# Designing a minibinder against a GreA/GreB family elongation factor

The target is a GreA/GreB family elongation factor from Chitinophagaceae.

Target sequence: MQKTKKSLLLTAGDYDMIHALLKDNTSKRWFNREEAEDLQEELKKATVVSRETIPLDVVMLYSQVTIREEGSKQLRSFTIVPPAKADIAKMKISVFSPMGTALIGYAKGEKVQWRVPAGLKTFRIVEVEHPLN

Starting binder sequence: GSMSPVELRAYEEVMQELRDLAEKYPQLAGAVEPIIKMMEGQDPRGKAILVDLVRHFIRAMDAAAQ

In silico complex, binder last:
């Protein structure tokens, strides 16, 4: 899938973890094989940067990301996690989900889009927070 | 904001899919119930935004339970 976006920015740690999860692949355990394949294609195009140089406002694994739907003032926050840690009741979404794939590697202030039954929805990244460590 | 008729139907469908999943796989009831409660507590825009995420989660649970 070719989203209209800049190159993903990933730390080496996130790149390696996502790549290992895709390779461990038994893809039968991921939510949707098509989404995993989309992320695999995006990973090939990713710019891998050092932890010291990556901007702190870039969405990474375990980031808490706050988004706003275009045309709305409502904010929603999600934590981006590996598939095994997904728990939508606690707003932990898999990096392989459509929204997780759309957010990973993007930065505060950027727009992302994903498809819903009512059409294409556009969201803006308002805040990115990272865990300590 | 409120849900459009299309969005409301999608929400009602996903909520029924959650209940159906718990009936089909009783061992998933413990995972499904918190999701139902979370969705019921959302305002209308939250419901509309989360429908597709929840549907993807349902698909994953269904596949894993097979």
């Amino acid at each position: 899938m070719q989203k209209t976006k800049k190159s993903l920015l990933l730390t080496a740690g996130d790149y390696d973890m996502i790549h290992a999860l895709l390779k461990d692949n038994t893809s039968k355990r991921w939510f949707n094989r098509e989404e995993a394949e989309d992320l695999q294609e995006e990973l090939k195009k990713a710019t891998v940067v050092s932890r010291e140089t990556i901007p702190l406002d870039v969405v990474m694994l375990y980031s808490q990301v706050t988004i706003r739907e275009e045309g709305s003032k409502q904010l929603r926050s999600f934590t981006i996690v590996p598939p095994a840690k997904a728990d939508i009741a606690k707003m932990k979404i898999s990096v392989f989900s459509p929204m997780g794939t759309a957010l990973i590697g993007y930065a505060k202030g950027e727009k992302v889009q994903w498809r819903v039954p009512a059409g294409l929805k556009t969201f803006r990244i308002v805040e990115v927070e990272h865990p300590l460590n | 904001g409120s849900m459009s008729p299309v969005e409301l139907r999608a929400y009602e469908e996903v909520m029924q899919e959650l209940r159906d999943l718990a009936e089909k796989y009783p061992q998933l009831a413990g995972a499904v119930e918190p999701i139902i409660k979370m969705m019921e507590g959302q305002d209308p825009r939250g419901k509309a935004i989360l429908v597709d995420l929840v549907r993807h989660f349902i698909r994953a649970m269904d596949a894993a339970a097979q």

All structures and binding effects described here come from computation, not from measurement.

## Helix 3 and its polar and hydrophobic partners

R45E with A60M, against the starting design: stronger predicted binding. In the binder's third helix, R45 forms a salt bridge with target E69 but lies near the like charge of K121. E45 instead hydrogen bonds to target S72 and rests against Q74, though it is close to the acidic E69. M60 reaches target W30, where alanine has no steady contact. Either edit could supply the gain, and both enter the working design.

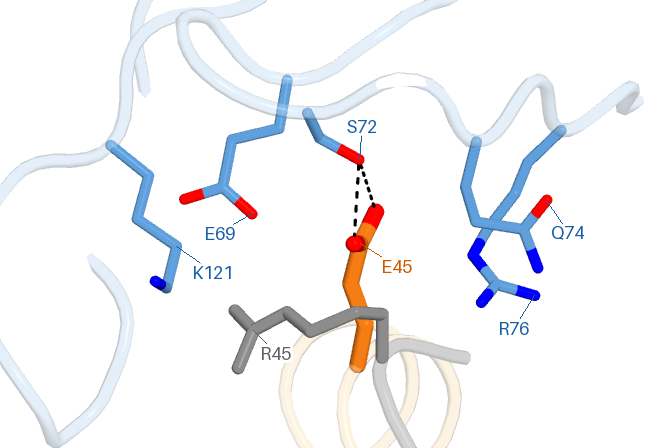
R45E is shown with target E69, S72, Q74, R76 and K121, with the old side chain in gray, the new one in orange and target residues in blue. These views use one predicted model apiece and draw its polar contacts as dashes; only those that persist from model to model count as bonds in the text.

With I49V and L53V, affinity will probably stay put. Both helix 3 valines keep their predecessors' target partners: F123 for position 49, and I88, I93 and M99 for position 53. Slightly smaller hydrophobic side chains seem sufficient, but the working design stays as it is.

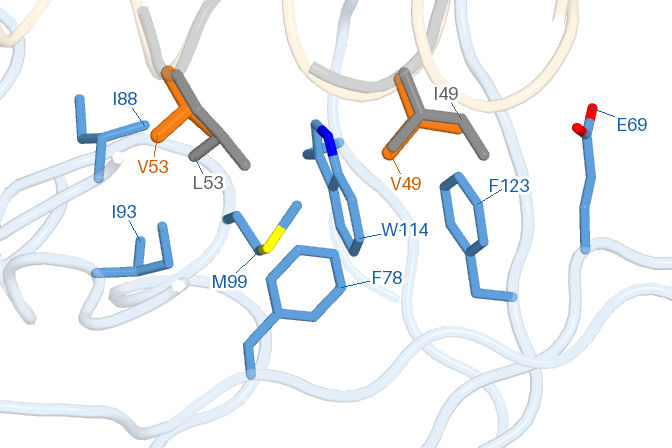
L53V and I49V are shown with target F78, I88, I93, M99 and F123.

G46E with H56Y greatly weakens predicted binding. Where glycine only grazes target R76, E46 forms a salt bridge, but binder D43 loses its own bridge to that arginine. Y56 trades histidine's hydrogen bond to target E35 for bonds to S94 and the W30 backbone. The new contacts apparently fail to repay the old ones, and the pair is dropped.

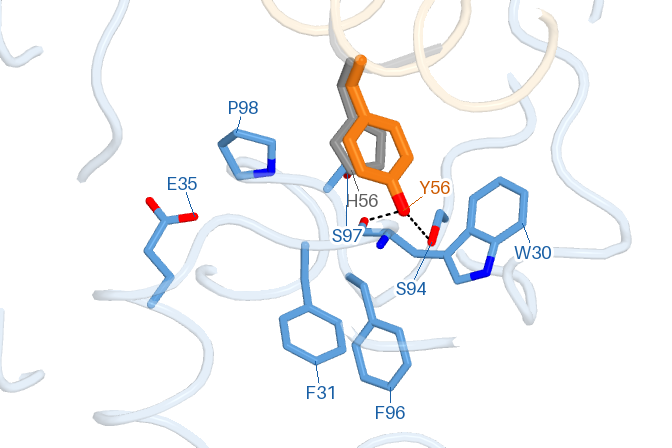
H56Y is shown with target W30, E35, S94, F96 and S97.

I49M with R59V, against the working design: weaker in the prediction. M49 extends beyond target F123 to I67, R76, F78 and M99. Farther along helix 3, V59 gives up arginine's salt bridge with target E35 and finds no steady replacement. That loss may outweigh the wider packing, although the methionine could also be at fault. Neither edit is kept.

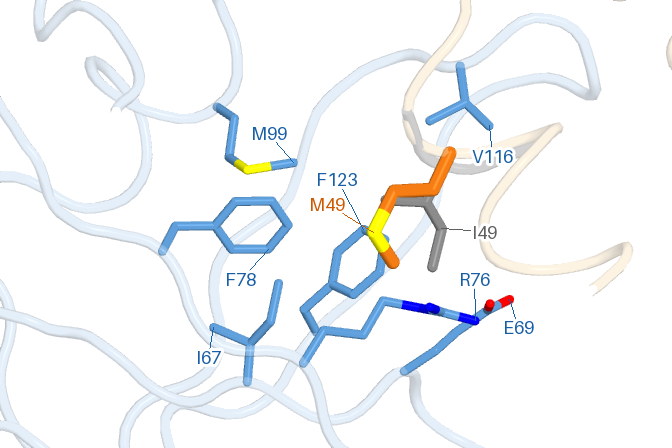
I49M is shown with target I67, R76, F78, M99 and F123.

With F57H, affinity will probably increase. Both rings sit on helix 3 against target A86 and I88, so the contacts do not explain the gain. A smaller, more polar ring may simply suit the surface of this target loop. H57 joins the working design.

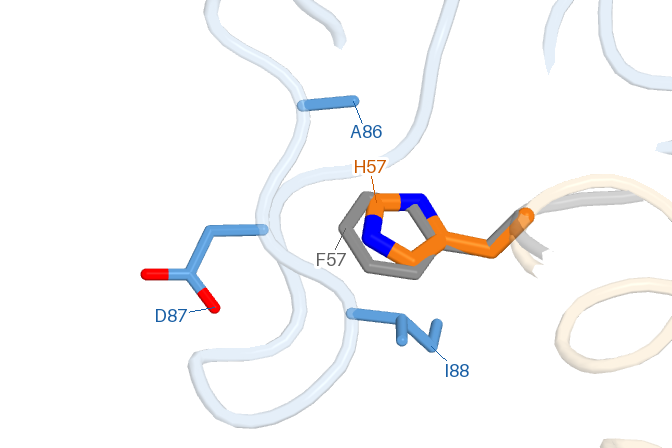
F57H is shown with target A86, D87 and I88.

## Helix 2 and the charges around it

M38F with R59L sharply weakens predicted binding. On helix 2, F38 meets the same target residues as methionine: I88, A89 and M91. However, binder I35, L50 and L53 lose their contacts with target I88, M91 and M99, respectively, which suggests that the rigid ring disturbs nearby packing. L59 also forfeits the salt bridge to target E35, so the blame cannot be divided. The mutant is discarded.

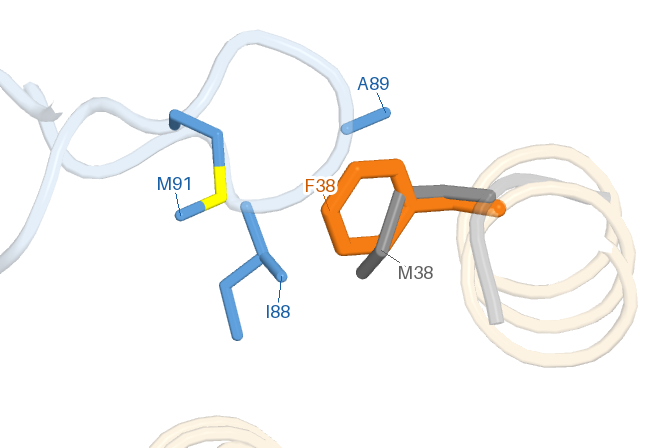
M38F is shown with target I88, A89 and M91.

Q42R with H56K, against the working design: far weaker predicted binding. Q42, in the loop before helix 3, lightly brushes target R76 and M91, while H56 hydrogen bonds to target E35 and lies against F96 and S97. The mutant cannot be placed on the target reliably, so its contacts are unknown. Repulsion from R76 or loss of the histidine's fit is plausible, and neither edit is retained.

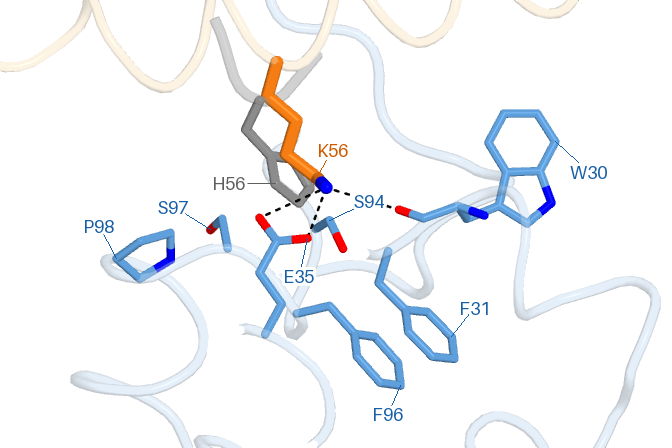
H56K is shown with target E35, F96 and S97.

With E45K and L53Y, affinity will probably fall steeply. In the working design, E45 now bridges to target R76 as well as bonding to S72, and lysine loses both interactions. Y53 keeps target I88 and I93, leaves M99, and reaches S97 and the S94 backbone. The binder shifts, and its H56 loses the bond to target E35. Charge reversal and added bulk may both contribute, and the pair is rejected.

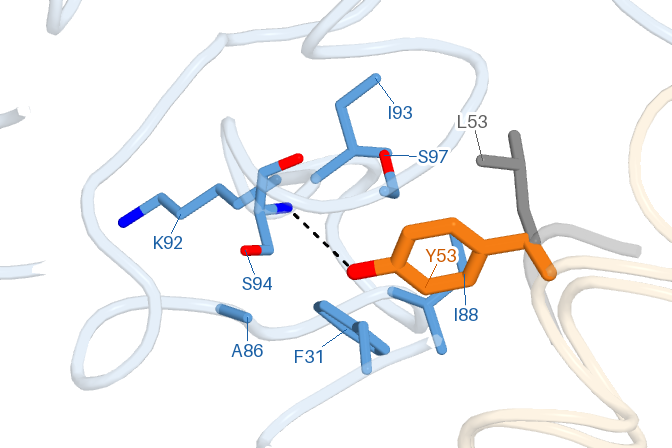
L53Y is shown with target I88, I93, S94 and S97.

E7L with M38E weakens predicted binding. On helix 1, position 7 moves from target A118 to P117. E38 retains only M91 of methionine's target partners, and binder L53 loses target I88. A carboxylate is probably a poor cover for this hydrophobic patch, though its effect is not isolated. The working design is unchanged.

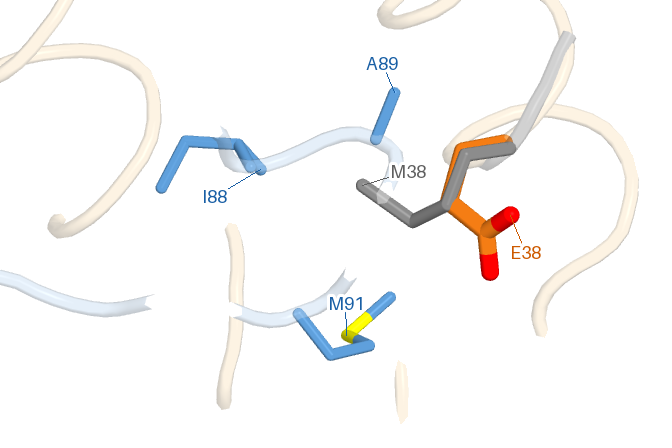
M38E is shown with target I88, A89 and M91.

## Along the length of helix 3

E45Y with M60P, against the working design: weaker predicted binding. Y45 replaces the like-charge approach to target E69 with a hydrogen bond, but sacrifices the S72 bond and the R76 salt bridge. P60 still touches target W30, yet proline lacks the backbone NH that a helix needs, and binder A63 loses target R29. Either edit could be costly, and both are dropped.

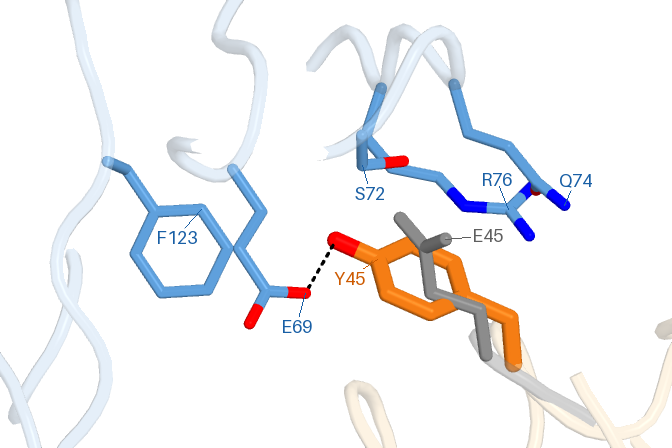
E45Y is shown with target E69, S72, Q74 and R76.

With V54Y, affinity will probably decrease substantially. Valine hardly reaches target I88, whereas tyrosine presses against it. Meanwhile, binder M38, L50 and L53 lose target I88, M91 and M99, respectively. The large ring appears to wedge its neighbors away, gaining a contact at the expense of the surrounding fit. V54 stays.

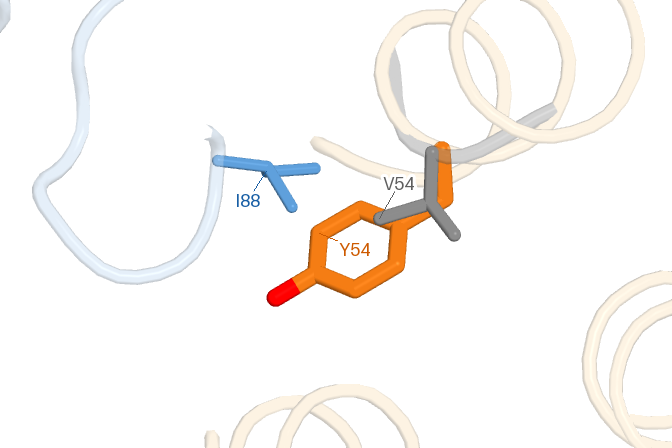
V54Y is shown with target I88.

A48Q leaves predicted binding essentially unchanged. Alanine skims target V116 and P117, and the longer glutamine settles against P117. Extra contact with this loop seems to be worth little, and the edit is not adopted.

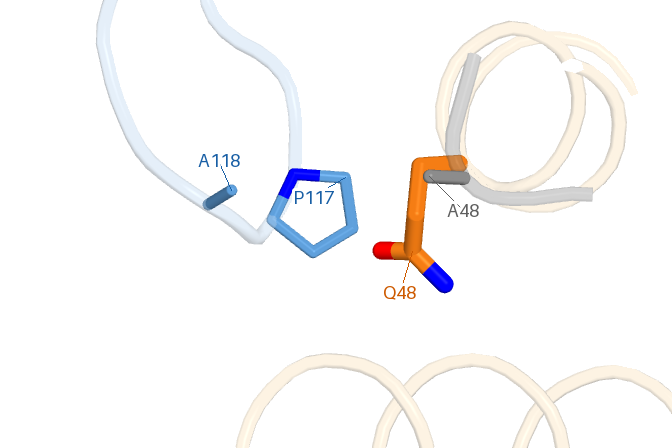
A48Q is shown with target P117 and A118.

A64S, against the working design: equivalent in the prediction. Near the binder's C terminus, alanine only grazes target R29, and serine grazes R29 and W30. The added hydroxyl finds no hydrogen bond to the target, which may explain its lack of effect. A64 remains.

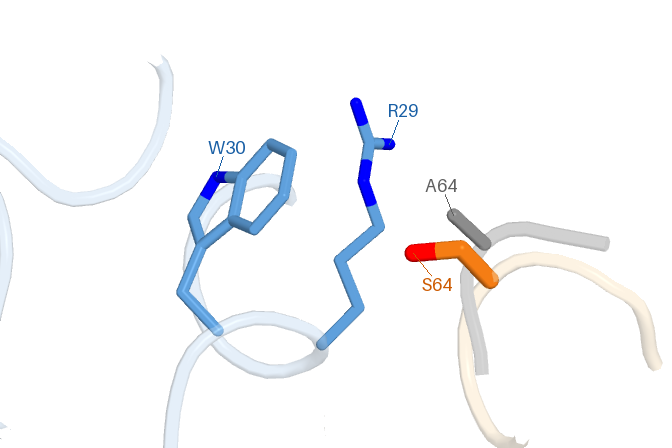
A64S is shown with target R29 and W30.

With L53E, affinity will probably increase. Leucine makes hydrophobic contacts with target I88, I93 and M99. Glutamate still lies against M99, and it hydrogen bonds to S97 and the M99 backbone. The site evidently offers polar partners beside its hydrophobic wall, and these bonds likely pay for placing a charge in the interface. E53 enters the working design.

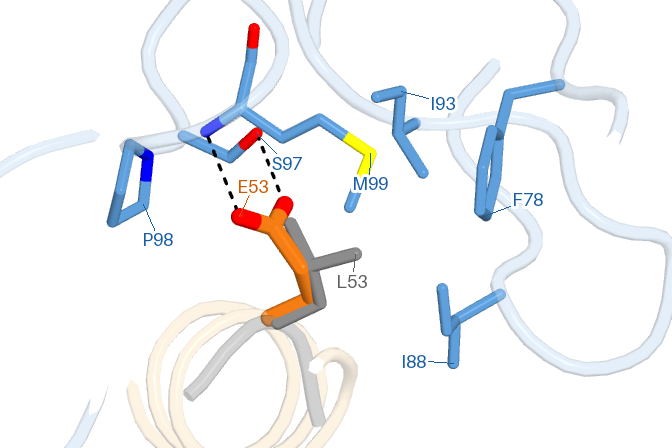
L53E is shown with target I88, I93, S97 and M99.

## The loops that flank helix 3

M38V with R59I weakens predicted binding. The short valine reaches only target A89, leaving I88 and M91. I59 merely brushes target R29 and W30 instead of bridging to E35, and binder H56 loses its bond to E35 too. Both thinner packing and lost polar pairing could matter, so neither edit can be singled out. Neither is kept.

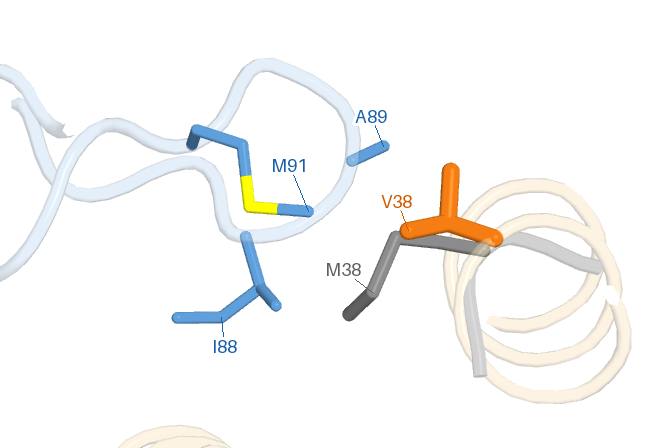
M38V is shown with target I88, A89 and M91.

D52G, against the working design: equivalent predicted binding. Aspartate rests on target P117, which glycine scarcely reaches. Binder V6 and E7 gain contact with target A118 and a salt bridge with K121, respectively. These may compensate, or the aspartate may contribute little. D52 is retained.

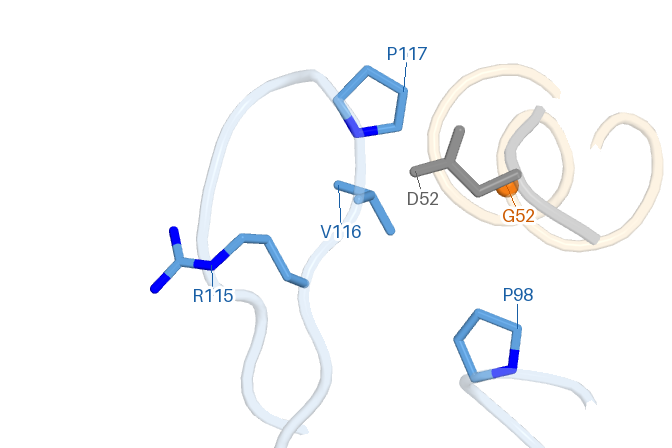
D52G is shown with target V116 and P117.

With D52F, affinity will probably stay put. Phenylalanine spreads over target R115, V116 and P117, where aspartate touches only P117. Since neither removing nor enlarging the side chain matters much, this position appears permissive. The working design keeps aspartate.

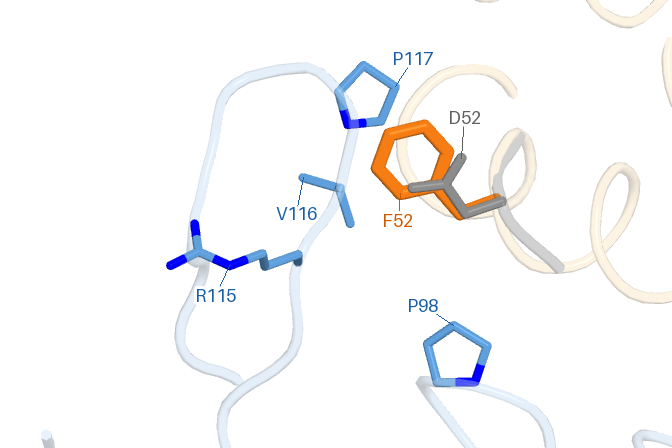
D52F is shown with target R115, V116 and P117.

M60V leaves predicted binding about the same. Valine lies against target W30 just as methionine does, suggesting that a modest hydrophobic side chain is enough here. M60 stays.

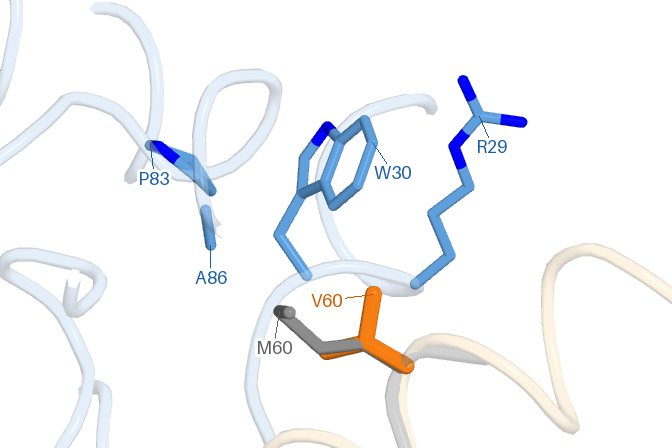
M60V is shown with target R29, W30 and P83.

E53Y, against the working design: weaker predicted binding. Tyrosine touches target I88, I93 and S97 and bonds to the S94 backbone, but gives up glutamate's bonds to S97 and the M99 backbone. Binder H56 also loses target F96. As in the earlier Y53 mutant, the ring misses M99 and H56 is disturbed, which points to a poor fit. E53 is retained.

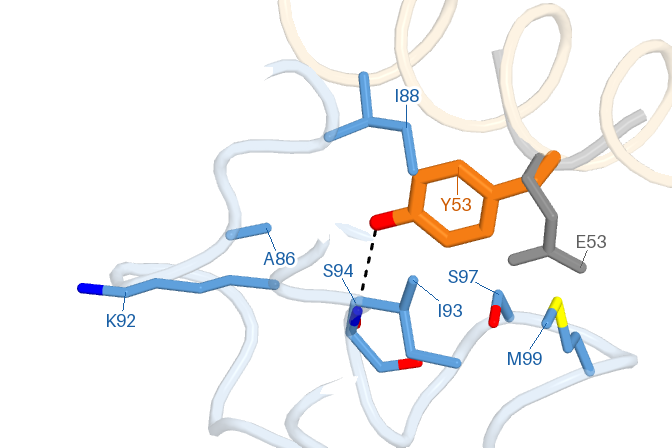
E53Y is shown with target I88, I93, S94, S97 and M99.

## What the target wants from a binder

The best design carries R45E, L53E, F57H and A60M. It is predicted to bind far better than the starting design, and its interface is modelled with confidence.

Final binder sequence: GSMSPVELRAYEEVMQELRDLAEKYPQLAGAVEPIIKMMEGQDPEGKAILVDEVRHHIRMMDAAAQ

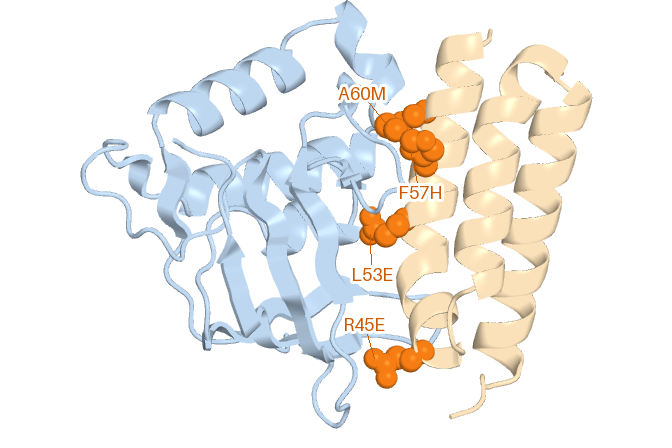
The whole final complex is shown with the target in pale blue, the binder in pale orange and the side chains that differ from the start as orange spheres.

The predictions favor an interface carried by helix 3, with polar groups placed among hydrophobic contacts. The clearest preferences, each isolated by a single edit, are glutamate at binder position 53, bonding to target S97 and the M99 backbone, and histidine over phenylalanine at 57, beside target A86 and I88.

They also favor binder D43 and E45 near target R76, H56 and R59 paired with target E35, and M38 across target I88, A89 and M91. These preferences are less certain, because D43 is never varied and the others change only in paired edits. Binder I35, I49 and L50 complete the hydrophobic packing, and methionine or valine at 60 covers target W30.

Binder positions 48, 52 and 64 tolerate the substitutions tried, with no predicted gain. The predictions argue against tyrosine at 53 or 54 and, more tentatively, against proline at 60 or giving up the bonds to target E35 and R76. On this target, an added contact is a poor bargain when it displaces those around it.